User: The target is a BRCT domain-containing protein from Euteleostomi: MMFLSLTSQPPCEKLGELVQLCGGKVSKTLRQAKICIGKYKGKKQPEIQYLSEKWILDSITQHTICPFENYIFQQ

The starting antibody Fv is: VH: QVQLVQSGAEVKKPGASVKVSCKASGYLFTAYDIGWFRQAPGQGLEWIGDIDIYDGKPNYNEIFKGKATMTADTSTNTAYMELSSLRSEDTAVYYCSRTYYGLGSTYWGQGTLVTVSS VL: DIQMTQRPDSLSASVGDRVTMSCKSSQSLYDEENGLNLLTWYQQKPGQPPKLLIYWASKRQSGVPDRFSGSGSGTDFTFTISSLQPEDIATYYCQNSLTDRPTFGQGTKVEIK

Co-folded model of the target and the binder:
């Protein structure tokens, strides 16, 4: 479901553990994902949402799926 | 702390099978892959395959397809690799490792010596 | 599969020497999505499992002494020990970490003369 940037903060493997503990799913490839979390340097795809790591952290803290608008990744 | 503890050394005759276990602790087992490697005496590292613990899907090196079978049991946090139709050239130390895409193999089991001799 | 070729096969050096070895891949290891070269270096001492020292071509794993470094991009990579210590006797391996088929180089054996 979501692809995690290798350079994410917190580190991608730890962020992935957190996602799975909360019932989310981590994709190994971008083409199988609908959401990309963290810094992305490739060509952006129109069907994929590019969000900051904060979207995951805030959604967990608030016990809800936060709207995407305030979390669009700014490079 | 992350640990991977492998089953003990095995001595087998040609044609037999062996099943090596790799028990994981100290991390969320389903969030990572388990990689399997071997090293014949005095030789380099050879990748056998990886298993995605989340869905149980193995990815084999082509030369080990039909020879190696990788499985996992998430209730015991244990990965397994079985080698069939053993030959003397299968004599090696076999390693499991915790792997993550792009990061490589950060933690390794202690190794399991499999000796195949007539 | 991506072939990984290391040079030299072995070397012998004195304590305190700067030691350098190369790894060449048959295809680029540059990952455009992350902007990183996904090449990994391992150390393996006799009788021990491998230990990851460097990932992303140049990033040192936590707890690895700073005398170990990696550099390079694309298909050409270098691993350096700035001042060889007796405990650095080992075989060093590079590995493709870009694809789902993580091939190794044949290794470079380092000895103290």
């Amino acid at each position: 479901m979501m692809f995690l940037s290798l350079t994410s903060q917190p580190p991608c493997e730890k962020l992935g553990e957190l996602v799975q503990l909360c019932g989310g799913k981590v994709s190994k490839t971008l083409r199988q994902a609908k959401i990309c979390i963290g810094k992305y340097k490739g060509k952006k795809q129109p069907e994929i949402q590019y969000l900051s790591e904060k979207w995951i952290l805030d959604s967990i803290t608030q016990h809800t799926i936060c709207p995407f608008e305030n979390y669009i990744f700014q490079q | 702390q992350v640990q991977l503890v492998q089953s003990g050394a095995e001595v087998k005759k040609p044609g037999a099978s062996v099943k090596v276990s790799c028990k994981a602790s100290g991390y969320l087992f389903t969030a990572y892959d388990i990689g399997w490697f071997r090293q014949a005496p005095g030789q380099g590292l050879e990748w056998i395959g990886d298993i995605d613990i989340y869905d149980g899907k193995p990815n084999y090196n082509e030369i080990f397809k039909g020879k190696a079978t990788m499985t996992a049991d998430t209730s015991t946090n244990t990965a397994y690799m079985e080698l069939s139709s053993l030959r003397s050239e299968d004599t090696a130390v076999y390693y499991c490792s915790r792997t993550y895409y792009g990061l490589g193999s950060t933690y390794w089991g202690q190794g399991t010596l499999v000796t195949v001799s007539s | 599969d991506i072939q990984m070729t290391q040079r030299p096969d072995s070397l012998s050096a004195s304590v305190g020497d700067r030691v350098t070895m190369s790894c060449k891949s048959s295809q680029s290891l540059y990952d455009e999505e992350n902007g990183l070269n996904l090449l990994t270096w391992y150390q393996q001492k006799p009788g021990q499992p491998p230990k990851l020292l460097i990932y992303w071509a140049s990033k040192r794993q936590s707890g690895v002494p700073d005398r170990f470094s990696g550099s390079g991009s694309g298909t050409d990579f270098t691993f350096t020990i700035s001042s060889l210590q007796p405990e650095d006797i080992a075989t060093y391996y590079c590995q493709n970490s870009l694809t789902d088929r993580p091939t190794f180089g044949q290794g470079t054996k380092v000895e103290i003369k």

Where do they meet?

Reply: With each chain numbered sequentially, the heavy loops cover target helix residues C12, E13, E17, Q20 and L21, plus K25 and K28. The light loops surround target loop residue L6 and reach L30, Y40 and K41. All structures and binding outcomes here are computed, not measured.

User: Heavy Y54 in CDR-H2 rests against target Q20 and K25. Will Y54L let the binder engage more strongly?

Reply: No, about as strongly in the prediction. Leucine only grazes Q20, suggesting that the ring is dispensable. The start remains the running best.

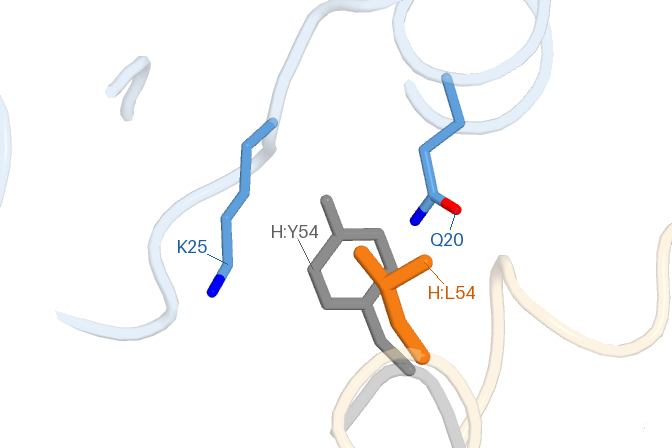
Heavy Y54L by target Q20 and K25, with the old side chain gray, the new orange and target residues blue. Only one of the repeated predictions is pictured each time, with dashes for its possible hydrogen bonds; the text follows the consensus of the predictions, so the two can differ.

User: Heavy A31 in CDR-H1 contacts target E17, and heavy Y101 in CDR-H3 brushes target L6. Can A31G with Y101W be regarded as beneficial?

Reply: No, the pair is predicted to be detrimental. Glycine loses E17 and just reaches target Q20, while tryptophan leans on L6. Either change could be responsible.

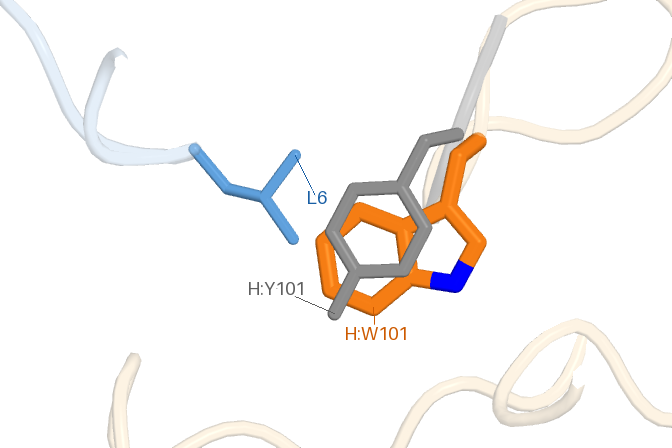
Heavy Y101W by target L6.

User: Heavy G102 in CDR-H3 skims target L6. Predict the consequence of G102R.

Reply: Weaker engagement is expected. Arginine presses against L6, but light E33 loses target L30 and light W56 loses target T7, so its bulk may disturb the light loops.

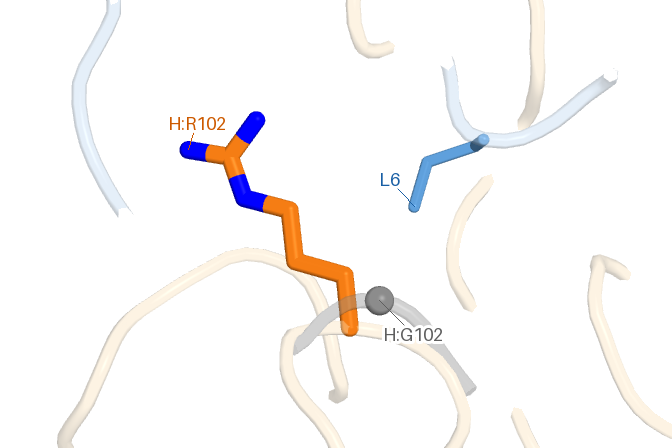
Heavy G102R by target L6.

User: Heavy Y100 in CDR-H3 covers target C12 and E13. With Y100R, is binding tightened or loosened?

Reply: Loosened, by the look of the model. Arginine keeps E13 but loses C12 and forms no salt bridge. The ring's packing seems more useful than a positive charge.

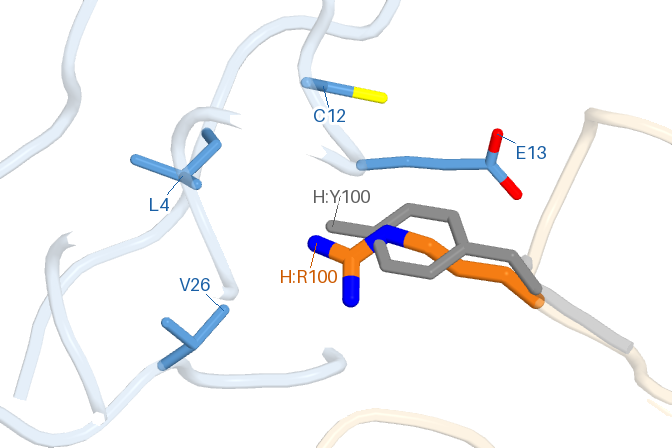
Heavy Y100R by target C12 and E13.

User: Light E33 in CDR-L1 touches target L30 and Y40, with a backbone hydrogen bond to K41. Real talk, is E33G bad news?

Reply: No, the prediction is neutral news. The packing goes but the backbone bond survives, so the side chain probably adds little. The change is not kept.

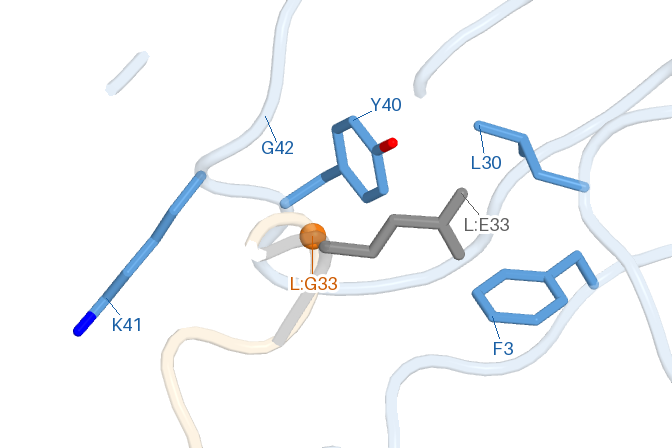
Light E33G by target L30, Y40 and K41.

User: Light N34 in CDR-L1 lies against target L6 and hydrogen-bonds to its backbone. Does N34Q retain less affinity than the running best?

Reply: No, it is predicted to hold more, and becomes the running best. Glutamine keeps both contacts and adds a hydrogen bond to target S5, probably through its longer reach. That appears to outweigh light E33 losing target L30.

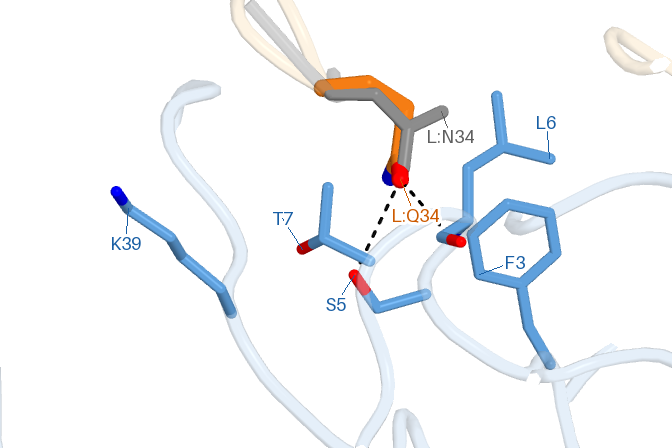
Light N34Q by target S5 and L6.

User: Heavy T30 in CDR-H1 hydrogen-bonds to target Q20 through both backbone and side chain. Will T30H make engagement stronger?

Reply: No, modelled engagement is weaker. Histidine makes neither bond and hardly meets Q20. The small hydroxyl group likely fits where a ring cannot.

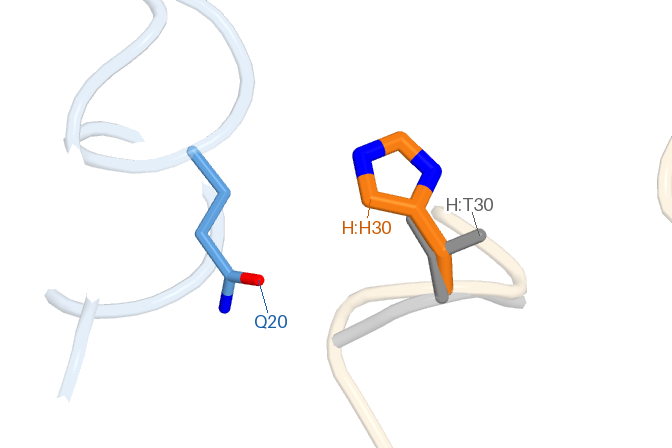
Heavy T30H by target Q20.

User: Light E33 now touches target Y40 and holds the K41 backbone. Can E33W be considered beneficial?

Reply: No, it is computed to be detrimental. Tryptophan retains those contacts and adds target F3, L30 and C36, so the contacts leave the decline unexplained.

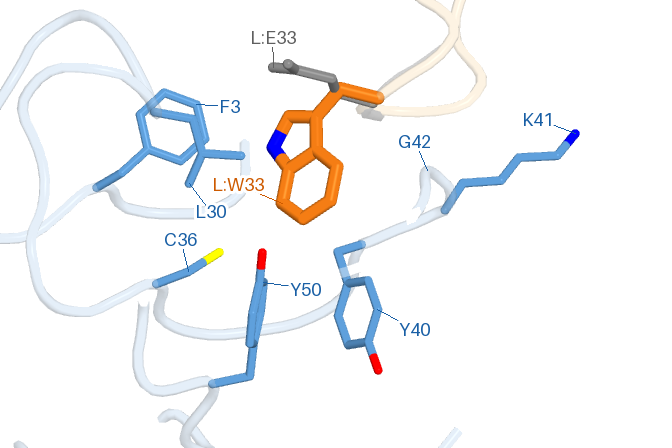
Light E33W by target F3, L30, C36 and Y40.

User: Predict the consequence of heavy Y54Q, replacing the ring against target Q20 and K25.

Reply: No real change in engagement is expected, so tyrosine stays. Glutamine hydrogen-bonds to target Q20 and the V26 backbone. Losing K25, and a salt bridge from heavy R98 to target E13, may offset that.

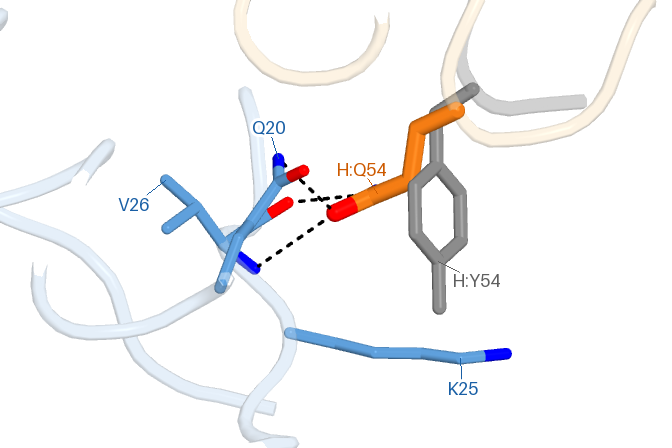
Heavy Y54Q by target Q20, K25 and V26.

User: Heavy Y54I replaces that same ring, and light G35D replaces a CDR-L1 glycine grazing target K41. Together, do they tighten or loosen binding?

Reply: Seemingly neither, as modelled, and they are not kept. Aspartate forms a salt bridge with K41, but isoleucine only brushes target Q20, and heavy T30 loses its backbone bond there. Gains and losses may cancel.

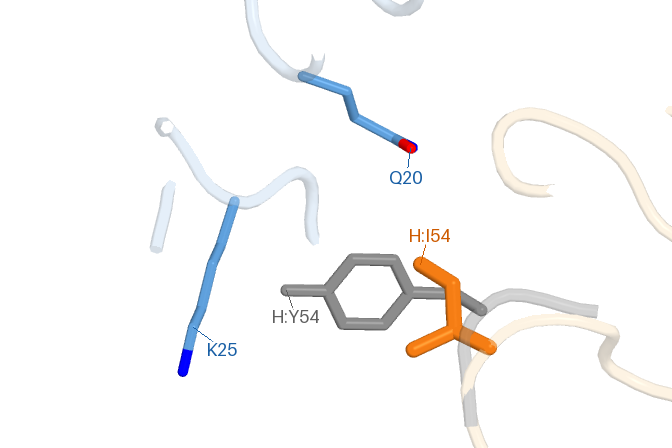
Heavy Y54I by target Q20 and K25.

User: Light E32 in CDR-L1 scarcely reaches target K41 and G42. Frankly, is E32W bad news?

Reply: No, it is predicted to be neutral, and glutamate stays. Tryptophan makes equally faint contact, suggesting a position at the interface's edge.

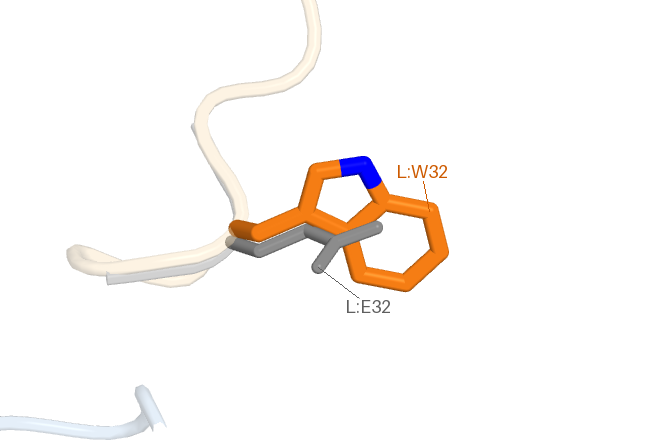
Light E32W, with no target residue close enough to draw.

User: Heavy A31 sits against target E17. Does A31F retain less affinity than the running best?

Reply: No, its predicted affinity is higher, and it joins light N34Q in the running best. The ring spreads across target E13, G16, E17 and Q20 on the helix and V26 on a strand. With no side chain, G16 probably leaves a hollow that phenylalanine fills.

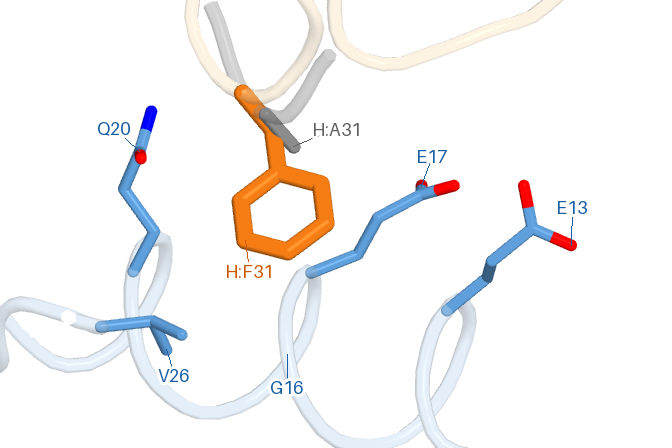
Heavy A31F by target E13, G16, E17, Q20 and V26.

User: In CDR-L1, light D31 has no stable target contact, while light Q34 packs against and hydrogen-bonds to target S5 and L6. Will D31S with Q34E strengthen engagement?

Reply: No, the design is predicted to engage less strongly. Glutamate preserves glutamine's contacts and serine makes no lasting ones, while light E33 loses a regained contact with target L30. These contacts offer no clear explanation, and neither change is isolated.

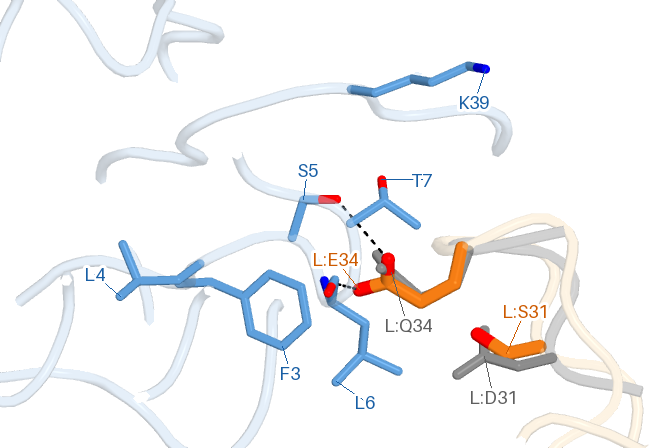
Light Q34E and D31S, with target S5 and L6.

User: Heavy F31 covers the patch around target G16, and light Q34 holds target S5 and L6. Can F31H with Q34Y be called beneficial?

Reply: No, it is predicted to be severely detrimental. No reliable bound arrangement emerges, so the new contacts are unknown. Disturbing both sites at once may be the cause.

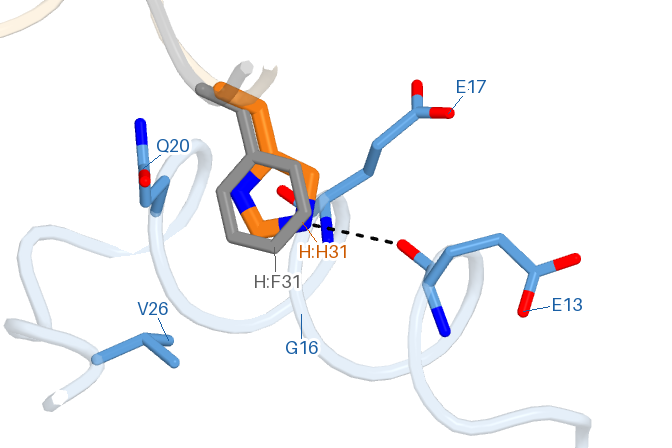
Heavy F31H, with target G16, E17 and Q20.

User: Predict the consequence of heavy F31Q alone, replacing the ring over that patch.

Reply: Far weaker engagement is expected. Glutamine hydrogen-bonds to the target E13 backbone and touches E17 and Q20, but leaves G16 and V26. Heavy Y32 also shifts its hydrogen bond from target E17 to E13, and light Q34 loses its bond to target S5. Polar contacts apparently cannot replace the ring's broad packing.

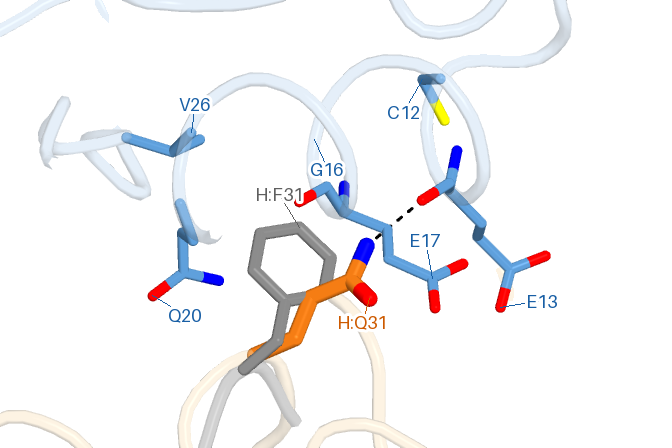
Heavy F31Q by target E13, G16 and V26.

User: In CDR-H3, heavy T99 has no lasting target contact, and heavy Y101 now rests on target L6. With T99R and Y101A, is binding tightened or loosened?

Reply: Tightened, going by the prediction, and both enter the running best. Arginine finds no stable target partner and alanine only skims L6, so contacts do not explain the gain. The loop may settle better, but neither change can take sole credit.

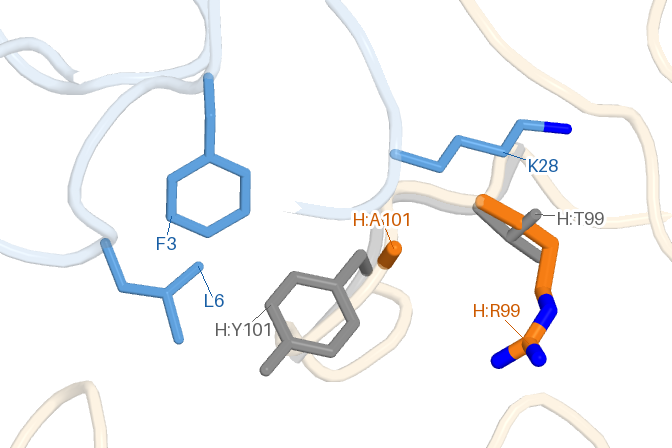
Heavy Y101A and T99R, with target F3, L6 and K28.

User: Heavy R98 in CDR-H3 forms a salt bridge with target E13, and light L38 in CDR-L1 touches target L6. Real talk, is R98V with L38F bad news?

Reply: Yes, predicted binding suffers greatly, and the model gives no dependable placement for the binder. Losing the charge pair, crowding L6, or both could be responsible.

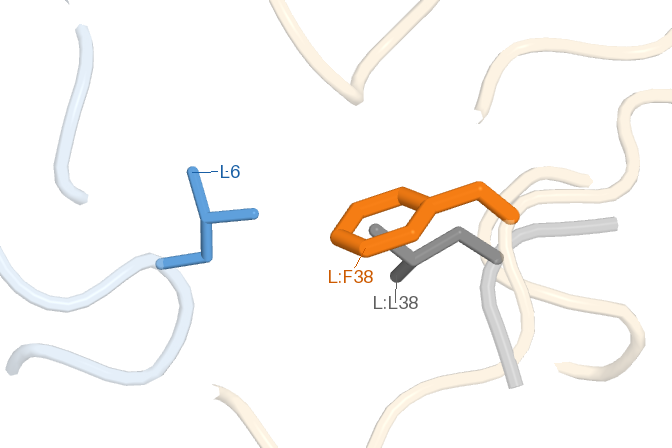
Light L38F, with target L6.

User: Which design is best overall?

Reply: The one carrying heavy A31F, T99R and Y101A with light N34Q: VH: QVQLVQSGAEVKKPGASVKVSCKASGYLFTFYDIGWFRQAPGQGLEWIGDIDIYDGKPNYNEIFKGKATMTADTSTNTAYMELSSLRSEDTAVYYCSRRYAGLGSTYWGQGTLVTVSS VL: DIQMTQRPDSLSASVGDRVTMSCKSSQSLYDEEQGLNLLTWYQQKPGQPPKLLIYWASKRQSGVPDRFSGSGSGTDFTFTISSLQPEDIATYYCQNSLTDRPTFGQGTKVEIK

It is predicted to bind far better than the start, with a confidently modelled interface.

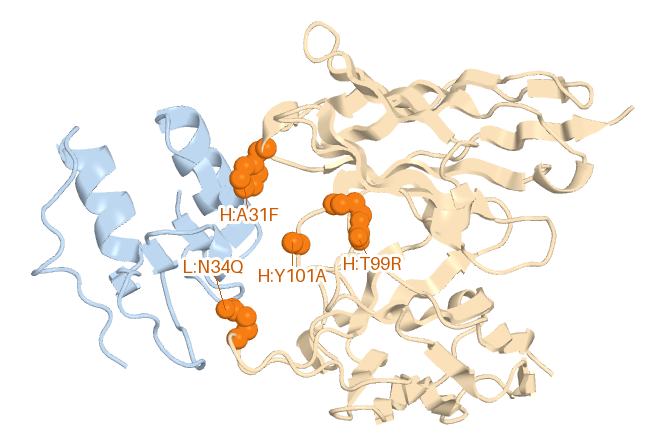
The final complex, with the target pale blue, the binder pale orange and changed side chains as orange spheres.

User: What does this target want from a binder?

Reply: Along the target helix, the predictions favor phenylalanine at heavy 31 over G16, a small hydrogen-bonding threonine at heavy 30 for Q20, and tyrosine at heavy 100 against C12 and E13. The best design also keeps heavy Y32 bonded to target E17, heavy R98 paired with target E13, and heavy D33 and D52 paired with target K28, though no change isolates their contributions.

At target S5 and L6, they favor glutamine at light 34, with hydrophobic light L36, L38 and W56 retained nearby. In CDR-H3 they favor heavy R99 and A101 together. Heavy 54 and light 32 tolerate the substitutions tried.

They argue against glutamine at heavy 31, histidine at heavy 30, arginine at heavy 100 or 102, and tryptophan at light 33, where extra contact comes with weaker predicted binding.